The surface this nanobody covers is a helix and a neighboring strand on a bacterial SirA family protein. The helix presents hydrophobic side chains with charged ones beside them, and the strand offers backbone for hydrogen bonding. All structures and binding effects here are computer predictions, with nothing measured.

The target sequence is: MSKPKIIGPEQSWGARLERKWRSIPVARASAPRKVIDARGTFCPGPLMELIAAMKIAEVGDEIEVLSSDRGSASDIPEWIRKVGHELMSTSEQEGVWHVVVRKAK

The starting nanobody is: QVQLQESGGGLVAAGGSLRLSCAASGNTSNIYIMGWYRQAPGKERELVASIVDDEFASYADSVKGRFTISRDNAKNTVYLAMASLKPEDTAVYYCAAREVKWPGGYWPGNGGFDYWGQGTQVTVSS

Predicted structure:
Amino acid sequence: MSKPKIIGPEQSWGARLERKWRSIPVARASAPRKVIDARGTFCPGPLMELIAAMKIAEVGDEIEVLSSDRGSASDIPEWIRKVGHELMSTSEQEGVWHVVVRKAK
Amino acid sequence: QVQLQESGGGLVAAGGSLRLSCAASGNTSNIYIMGWYRQAPGKERELVASIVDDEFASYADSVKGRFTISRDNAKNTVYLAMASLKPEDTAVYYCAAREVKWPGGYWPGNGGFDYWGQGTQVTVSS
Repeated sequence: MSKPKIIGPEQSWGARLERKWRSIPVARASAPRKVIDARGTFCPGPLMELIAAMKIAEVGDEIEVLSSDRGSASDIPEWIRKVGHELMSTSEQEGVWHVVVRKAK
Repeated sequence: QVQLQESGGGLVAAGGSLRLSCAASGNTSNIYIMGWYRQAPGKERELVASIVDDEFASYADSVKGRFTISRDNAKNTVYLAMASLKPEDTAVYYCAAREVKWPGGYWPGNGGFDYWGQGTQVTVSS
């Protein structure tokens, strides 16, 4: 049976394709992000964990730091800029800061 | 396994100085975070100072300006230089170390440190 290329039932087919690709896990798009769960650590624990992890990380690794410490949202980006790594994102969800960085060197 | 051995404790008069040492032995290749805790009689153990590699140090407010943590990576040894000692600094001092590894950055339930020394007594007389 040939693949459908139908425009006519595109609402049904398109919705099925959209549900199909939306429900399919994004596999192998990138290496798995490494995570540092530093929630509940003593301040400035999250930054210290990141600095230590950078000693064993490879260039190009993406590292996500989870922190309950609001200070992490400023301290980590400042350190990243100072050293010359890449800040990918900073976000907060229900009191947890998510800071994603990439080892540049 | 990693073993930590503290030394340098003792009796000292108020206003005096001591330098504690903690030598790490065993498989230390992924030991990048080390610290000093203390526990006074009848009190909970508290973090005094910590260091990442030989680059980044952090201190409890009660010891800022008086204590200095440092690390000699070639000797796998961390130091705590204590100056202007007060009777309130009297405690058993413990060295602690954390192994950094993947996956997931699992956080141990023991306050984040995997290895502990046996402790060295510091007594500051008034």

Numbering runs sequentially along each chain, without an antibody scheme. At the outset, the binder's CDR1 and CDR2 lie against the target helix around Met48, Ala52 and Lys55, while CDR3 reaches across to the strand at Val35. Each candidate is compared with the parent sequence, the best design up to that point.

We begin with Ile51Val/Arg98Leu, which scores below the parent sequence. Binder position 51, in CDR2, only grazes the target's Met48 with either side chain. In CDR3, however, Arg98 forms a salt bridge with the target's Glu49, whereas leucine finds no steady partner, and the pose shifts. Losing that charge pair is the likelier cause, though neither change is tested alone.

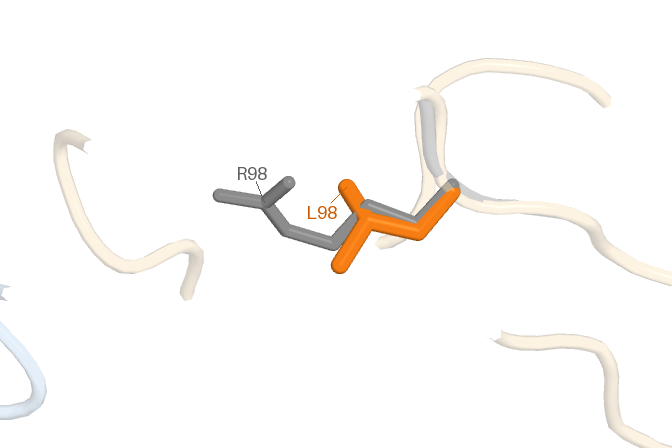
Arg98Leu, with the old side chain in gray and the new in orange; target residues, blue in these close-ups, are too distant to appear here. These views use one predicted model apiece and draw its polar contacts as dashes; the text goes by what most predictions agree on, which may be fewer bonds.

Asn30Lys/Gly104Ser scores about level with the parent sequence. In CDR1, Asn30 brushes the target's Ile56, and lysine gives up that marginal touch. Position 104, in CDR3, has no lasting target contact as either glycine or serine, so little is exchanged.

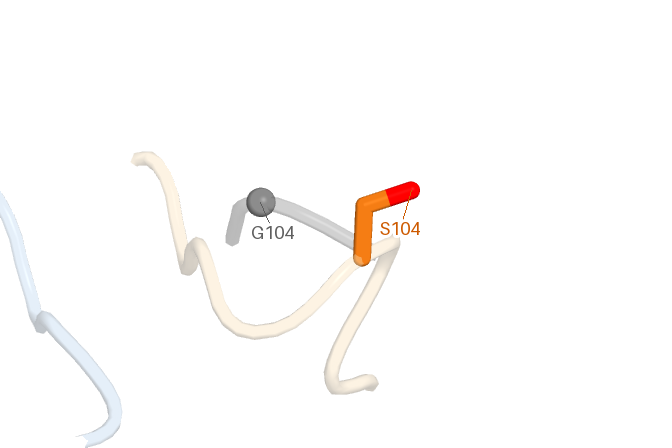
Gly104Ser, with no target residue near enough to draw.

Arg98Lys/Val100Phe/Trp102Arg, all in CDR3, is predicted to destabilize the complex severely. In the parent, Arg98 pairs with the target's Glu49, Val100 rests on its Ala52 and Ile56, and Trp102 fits among its Lys34, Ile36, Ala53, Ile56 and Ile63. The candidate yields no reliable pose, so we cannot read new contacts. A charged arginine in that largely hydrophobic pocket is one plausible culprit.

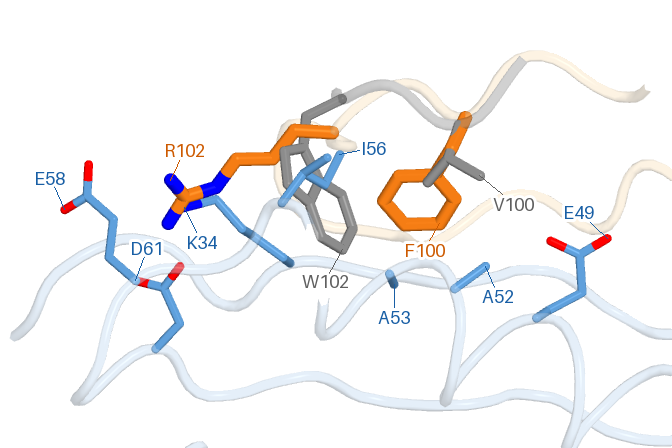
Trp102Arg and Val100Phe laid onto the parent's pose, with target residues including Lys34, Ala52, Ala53 and Ile56.

With Val52Leu, in CDR2, the candidate scores below its parent. Leucine meets the same target residues as valine: Met48, Ile51 and Ala52. But nearby, the binder's Glu55 loses its salt bridge to the target's Lys55, and the binder's Phe56 leaves the target's Leu47. The longer side chain probably pushes its neighbors off the helix.

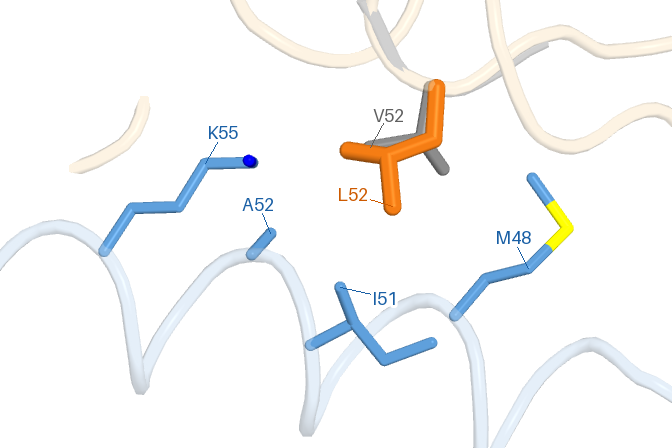
Val52Leu beside the target's Met48, Ile51, Ala52 and Lys55.

Trp102Phe is predicted to stabilize the complex. The smaller CDR3 ring keeps the target's Lys34, Ile36, Ala53 and Ile56 but no longer reaches Ile63. The pocket appears to accept either aromatic, though the contacts do not explain the gain. This becomes the parent sequence.

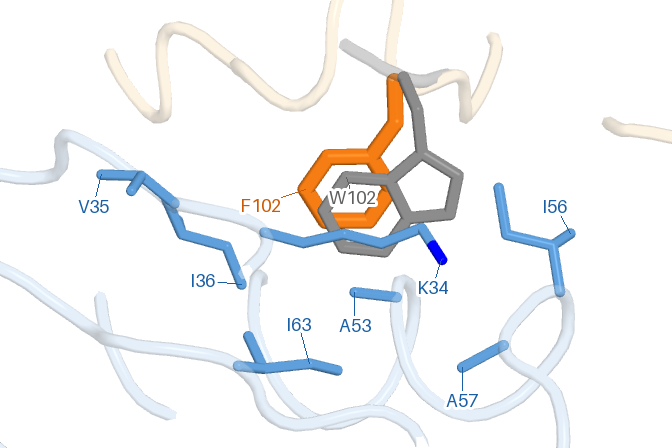
Trp102Phe among target residues including Lys34, Ile36, Ala53, Ile56 and Ile63.

Phe102Trp/Pro103Asp/Pro108Asp, again in CDR3, scores far above that parent and replaces it. The pose shifts, and the restored tryptophan regains the target's Ile63, adds Val35, and now hydrogen bonds to the backbone of Ala53 and Ile56. Position 103 still has no steady contact, while position 108 trades a faint touch on the target's Asp37 for a salt bridge with its Arg22. The binder's Trp107 gains the target's Ile56, as Val100 leaves the helix and Tyr106 leaves the target's Val35.

Since the starting design already has Trp102, the advance over it belongs to the two proline replacements together. They may free the loop to settle more closely, besides supplying a charge.

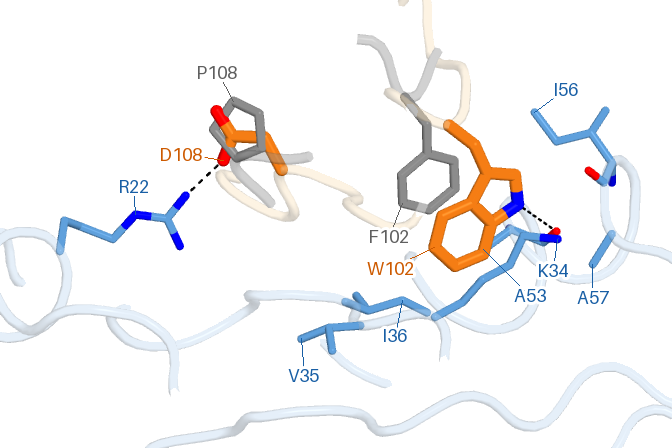
Phe102Trp and Pro108Asp, with target residues including Arg22, Ile36, Ala53 and Ile56.

Tyr32Phe/Tyr106Asp scores far below the new parent sequence. In CDR1, phenylalanine keeps tyrosine's contacts with the target's Lys55 and Ile56 and adds Ala52. In CDR3, Tyr106 lies against the target's Asp37 and hydrogen bonds to it, whereas aspartate touches Val35 instead. The pose moves, and although the binder's Ile33 gains contacts, its Trp102 loses the bond to the target's Ala53. Repulsion between the aspartates could contribute, but the changes are not separated.

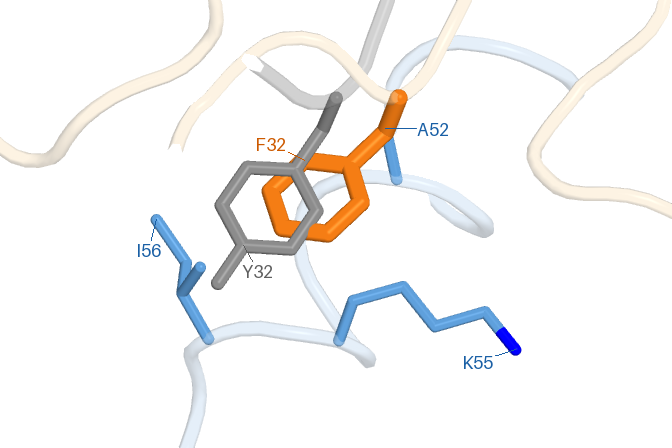
Tyr32Phe beside the target's Ala52, Lys55 and Ile56.

Phe56Tyr leaves predicted stability essentially unchanged, and the parent stays. Either CDR2 ring covers the target's Pro44, Leu47, Met48 and Ile51, suggesting that the ring does the work and the hydroxyl is merely tolerated. A new contact between the binder's framework Leu47 and the target's Trp13 brings no evident benefit.

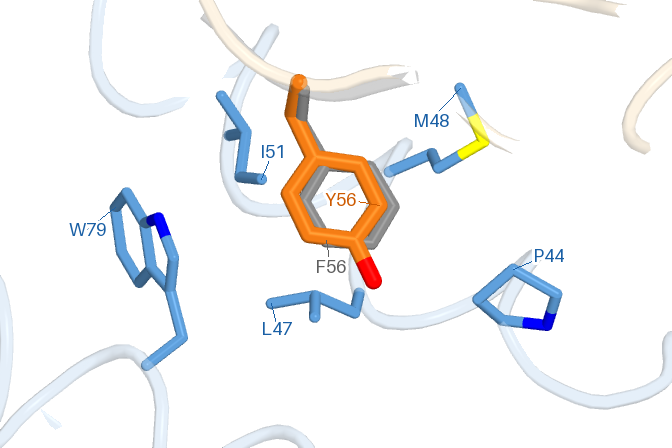
Phe56Tyr with the target's Pro44, Leu47, Met48, Ile51 and Trp79.

A large destabilization is predicted for Tyr32Arg/Tyr106Gln/Asn110Asp. Arginine in CDR1 only skims the target's Ala52 and Ile56, where tyrosine sat against Lys55 and Ile56. In CDR3, Gln106 trades the target's Asp37 for Val35, and position 110 goes from fleeting contacts to a backbone bond with Asp37 and packing against Thr41. The pose shifts, and the binder's Asp53 loses its salt bridge to the target's Lys55. A positive charge near that lysine may be unwelcome, though any of these changes could be responsible.

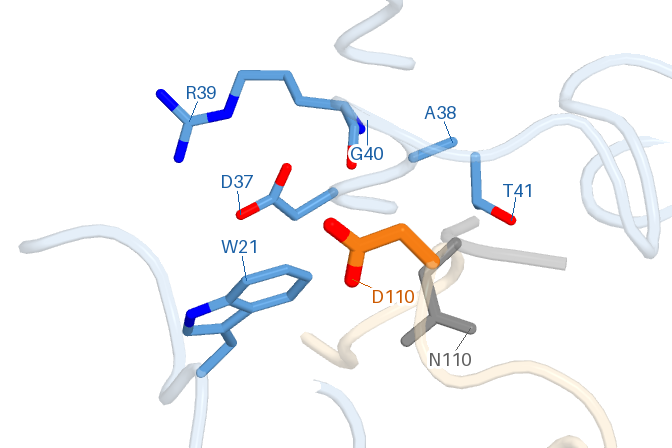
Asn110Asp near target residues including Asp37, Arg39 and Thr41.

Gly109Tyr, in CDR3, also scores far below the parent sequence. Glycine bonds backbone to backbone with the target's Asp37. Tyrosine keeps that bond and adds contacts with the target's Arg22, Ala38, Thr41, Gly45 and Glu49. Yet the pose shifts: the binder's Trp102 loses its backbone partners, and Trp107 comes off the target's Ile56. Making room for the ring apparently costs more than its new contacts repay.

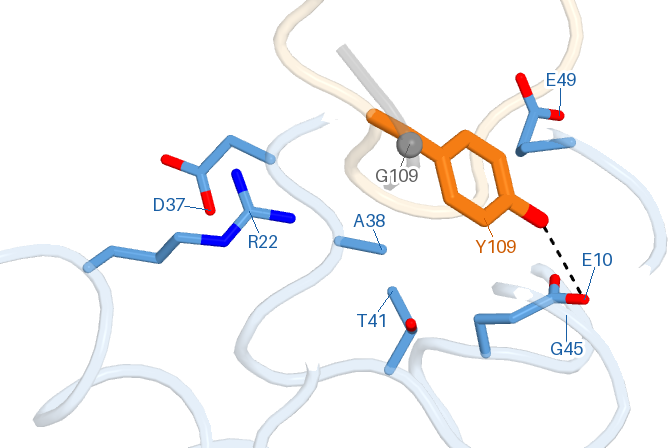
Gly109Tyr amid target residues including Arg22, Asp37, Thr41 and Glu49.

Gly104Ile is predicted to destabilize the complex greatly. This CDR3 glycine hardly meets the target's Lys34, and isoleucine has no steady contact. The damage appears elsewhere, as the pose shifts: binder residues Phe56, Trp102 and Gly111 lose their hold on the target's Pro44, Ala53 and Glu49, respectively. Serine is tolerated here in an earlier parent, so a bulky, branched side chain may be what distorts the loop.

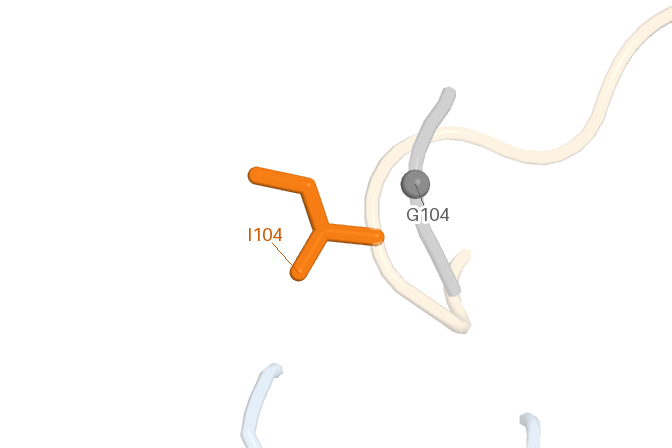
Gly104Ile, with no target residue within drawing range.

For Trp107Ser/Asp114Ala, both in CDR3, the candidate scores far below its parent. Trp107 bridges strand and helix: its backbone pairs with the target's Val35 and Asp37, its ring lies on Ile36, Ala52, Ala53 and Ile56, and it hydrogen bonds to Glu49. Serine merely brushes the target's Arg39, in a different pose altogether. Alanine also removes Asp114's salt bridge with the target's Lys5, so the missing ring is a likely cause but not an isolated one.

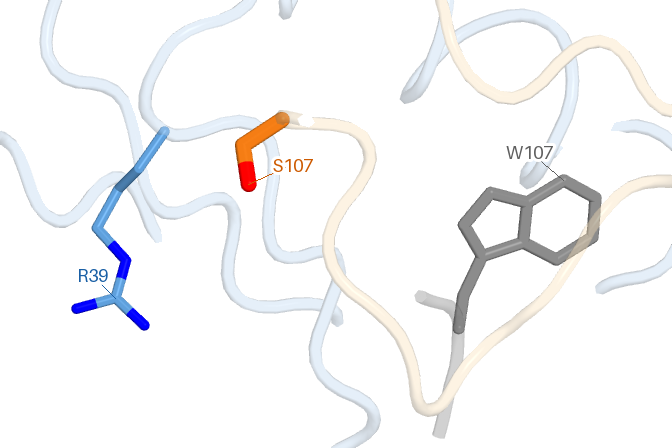
Trp107Ser with the target's Arg39.

Tyr106Asn scores about the same as the parent sequence, which stays. The CDR3 asparagine gives up tyrosine's packing and hydrogen bond with the target's Asp37 and only grazes Val35. Those contacts therefore seem dispensable, and losing them is unlikely by itself to explain the earlier drops involving position 106.

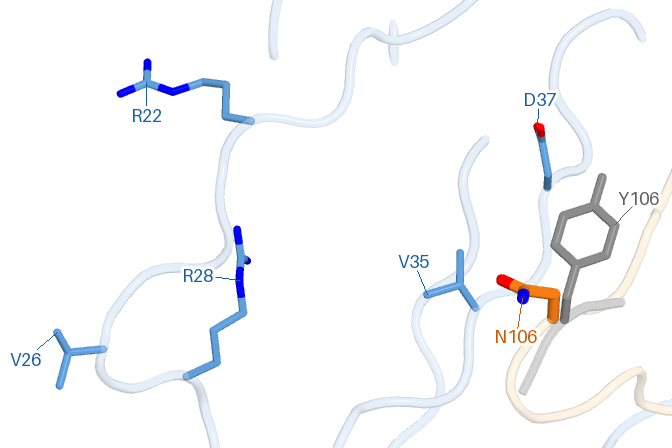
Tyr106Asn near target residues including Arg28, Val35 and Asp37.

Ile33Tyr, in CDR1, is predicted neither to stabilize nor to destabilize the complex appreciably. The side chain moves from the target's Ala52 to its Met48 and Glu49. The binder's Glu55 and Asn110 gain hydrogen bonds to the target's Trp79 and Arg39, while Gly111 loses its bond to Glu49. The gains and losses may simply cancel, and we keep isoleucine.

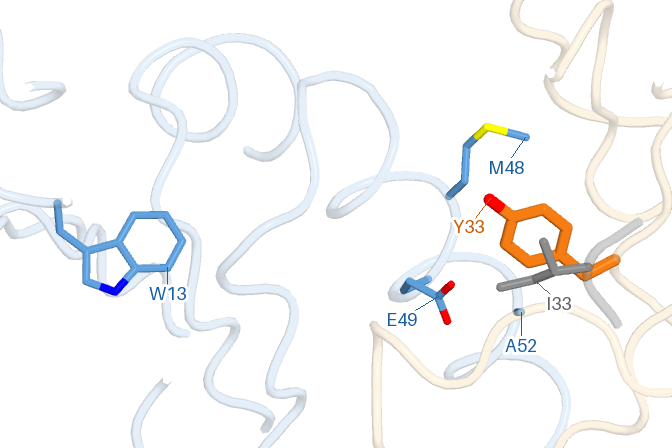
Ile33Tyr with the target's Trp13, Met48, Glu49 and Ala52.

Tyr32Ile/Glu99Gln scores above the parent sequence and is carried forward. In CDR1, isoleucine keeps the target's Lys55 and exchanges Ile56 for Ala52. Elsewhere, the binder's Ser58 gains the target's Met48, and Trp102 gains its Ala57. Position 99, in CDR3, has no steady contact before or after. A compact hydrophobe may seat better on the helix, or removing a charge may help the loop; we cannot assign the credit.

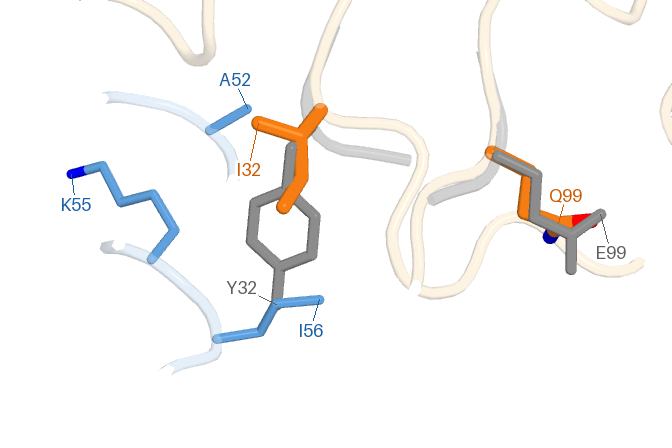
Tyr32Ile and Glu99Gln, with the target's Ala52, Lys55 and Ile56.

Val52Asn/Asp53Gly/Lys101Val is predicted to destabilize the complex sharply. In CDR2, asparagine stays on the target's Met48 and bonds to its backbone but abandons Ile51 and Ala52, while glycine forfeits the salt bridge with the target's Lys55. Position 101, in CDR3, remains at the fringe of the target's Ile56. The pose shifts, and the binder's Phe56 slips off the target's Leu47. A new hydrogen bond seems poor compensation for hydrophobic packing and a charge pair.

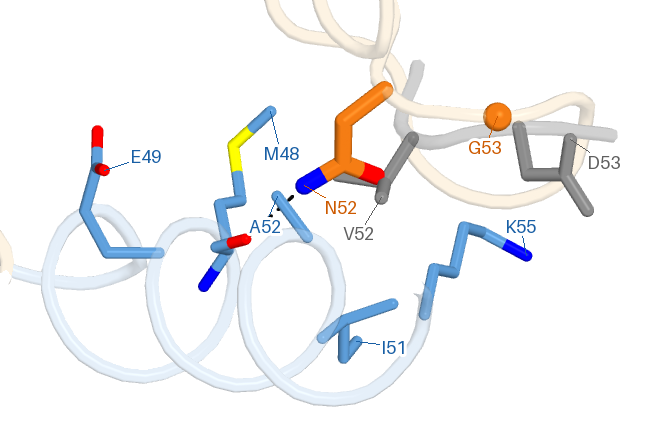
Val52Asn and Asp53Gly, with target residues including Met48, Ile51, Ala52 and Lys55.

Trp107Tyr/Asp108Asn, in CDR3, scores on a par with the parent sequence and is not adopted. Tyrosine preserves the backbone pairing with the target's Val35 and Asp37, the bond to Glu49, and packing on Ile36 and Ala53. It releases the target's Ala52 and Ile56, the latter picked up by the binder's Val100. Asparagine turns the salt bridge with the target's Arg22 into a hydrogen bond. Another aromatic apparently serves at 107, and the charge at 108 seems optional.

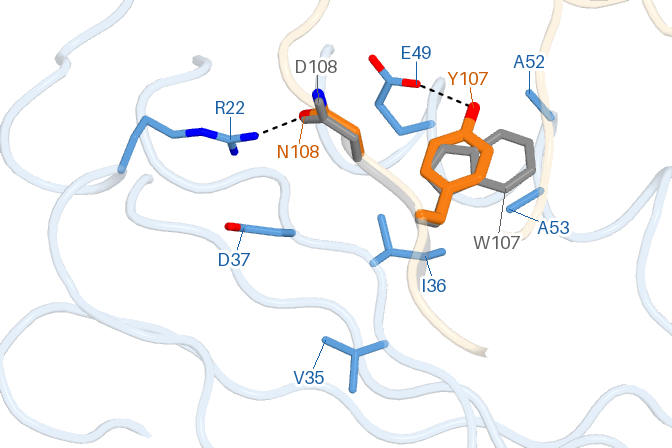
Trp107Tyr and Asp108Asn, with target residues including Arg22, Val35, Asp37 and Glu49.

The best design overall thus carries Tyr32Ile/Glu99Gln/Pro103Asp/Pro108Asp. It scores far above the start, with a confidently predicted interface.

Its sequence is: QVQLQESGGGLVAAGGSLRLSCAASGNTSNIIIMGWYRQAPGKERELVASIVDDEFASYADSVKGRFTISRDNAKNTVYLAMASLKPEDTAVYYCAARQVKWDGGYWDGNGGFDYWGQGTQVTVSS

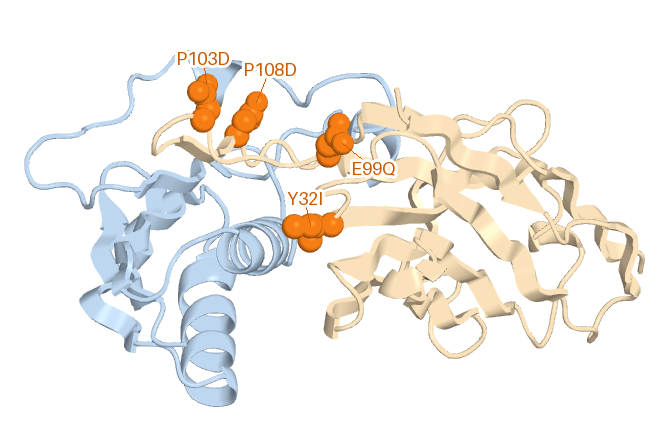
The final complex, with the target in pale blue, the binder in pale orange, and side chains that differ from the start as orange spheres.

So what does this target want? The predictions favor aromatics at binder positions 102 and 107, filling the hydrophobic space between strand and helix, with the CDR3 backbone pairing to the target's Val35 and Asp37. They favor replacing the prolines at 103 and 108 together, with a polar residue at 108 facing the target's Arg22. Along the helix, they favor valine at binder position 52, an aromatic at 56, and isoleucine at 32 paired with glutamine at 99. The best design also keeps complementary charges: Arg98 for the target's Glu49, and Asp53 and Glu55 for its Lys55.

Binder positions 33 and 106 allow some variation. What the predictions discourage is bulk at the binder's Gly104 and Gly109, a longer side chain at 52, and combinations that strip the aromatic anchors or those charge pairs. Extra contacts are not expected to help when making them dislodges the anchors.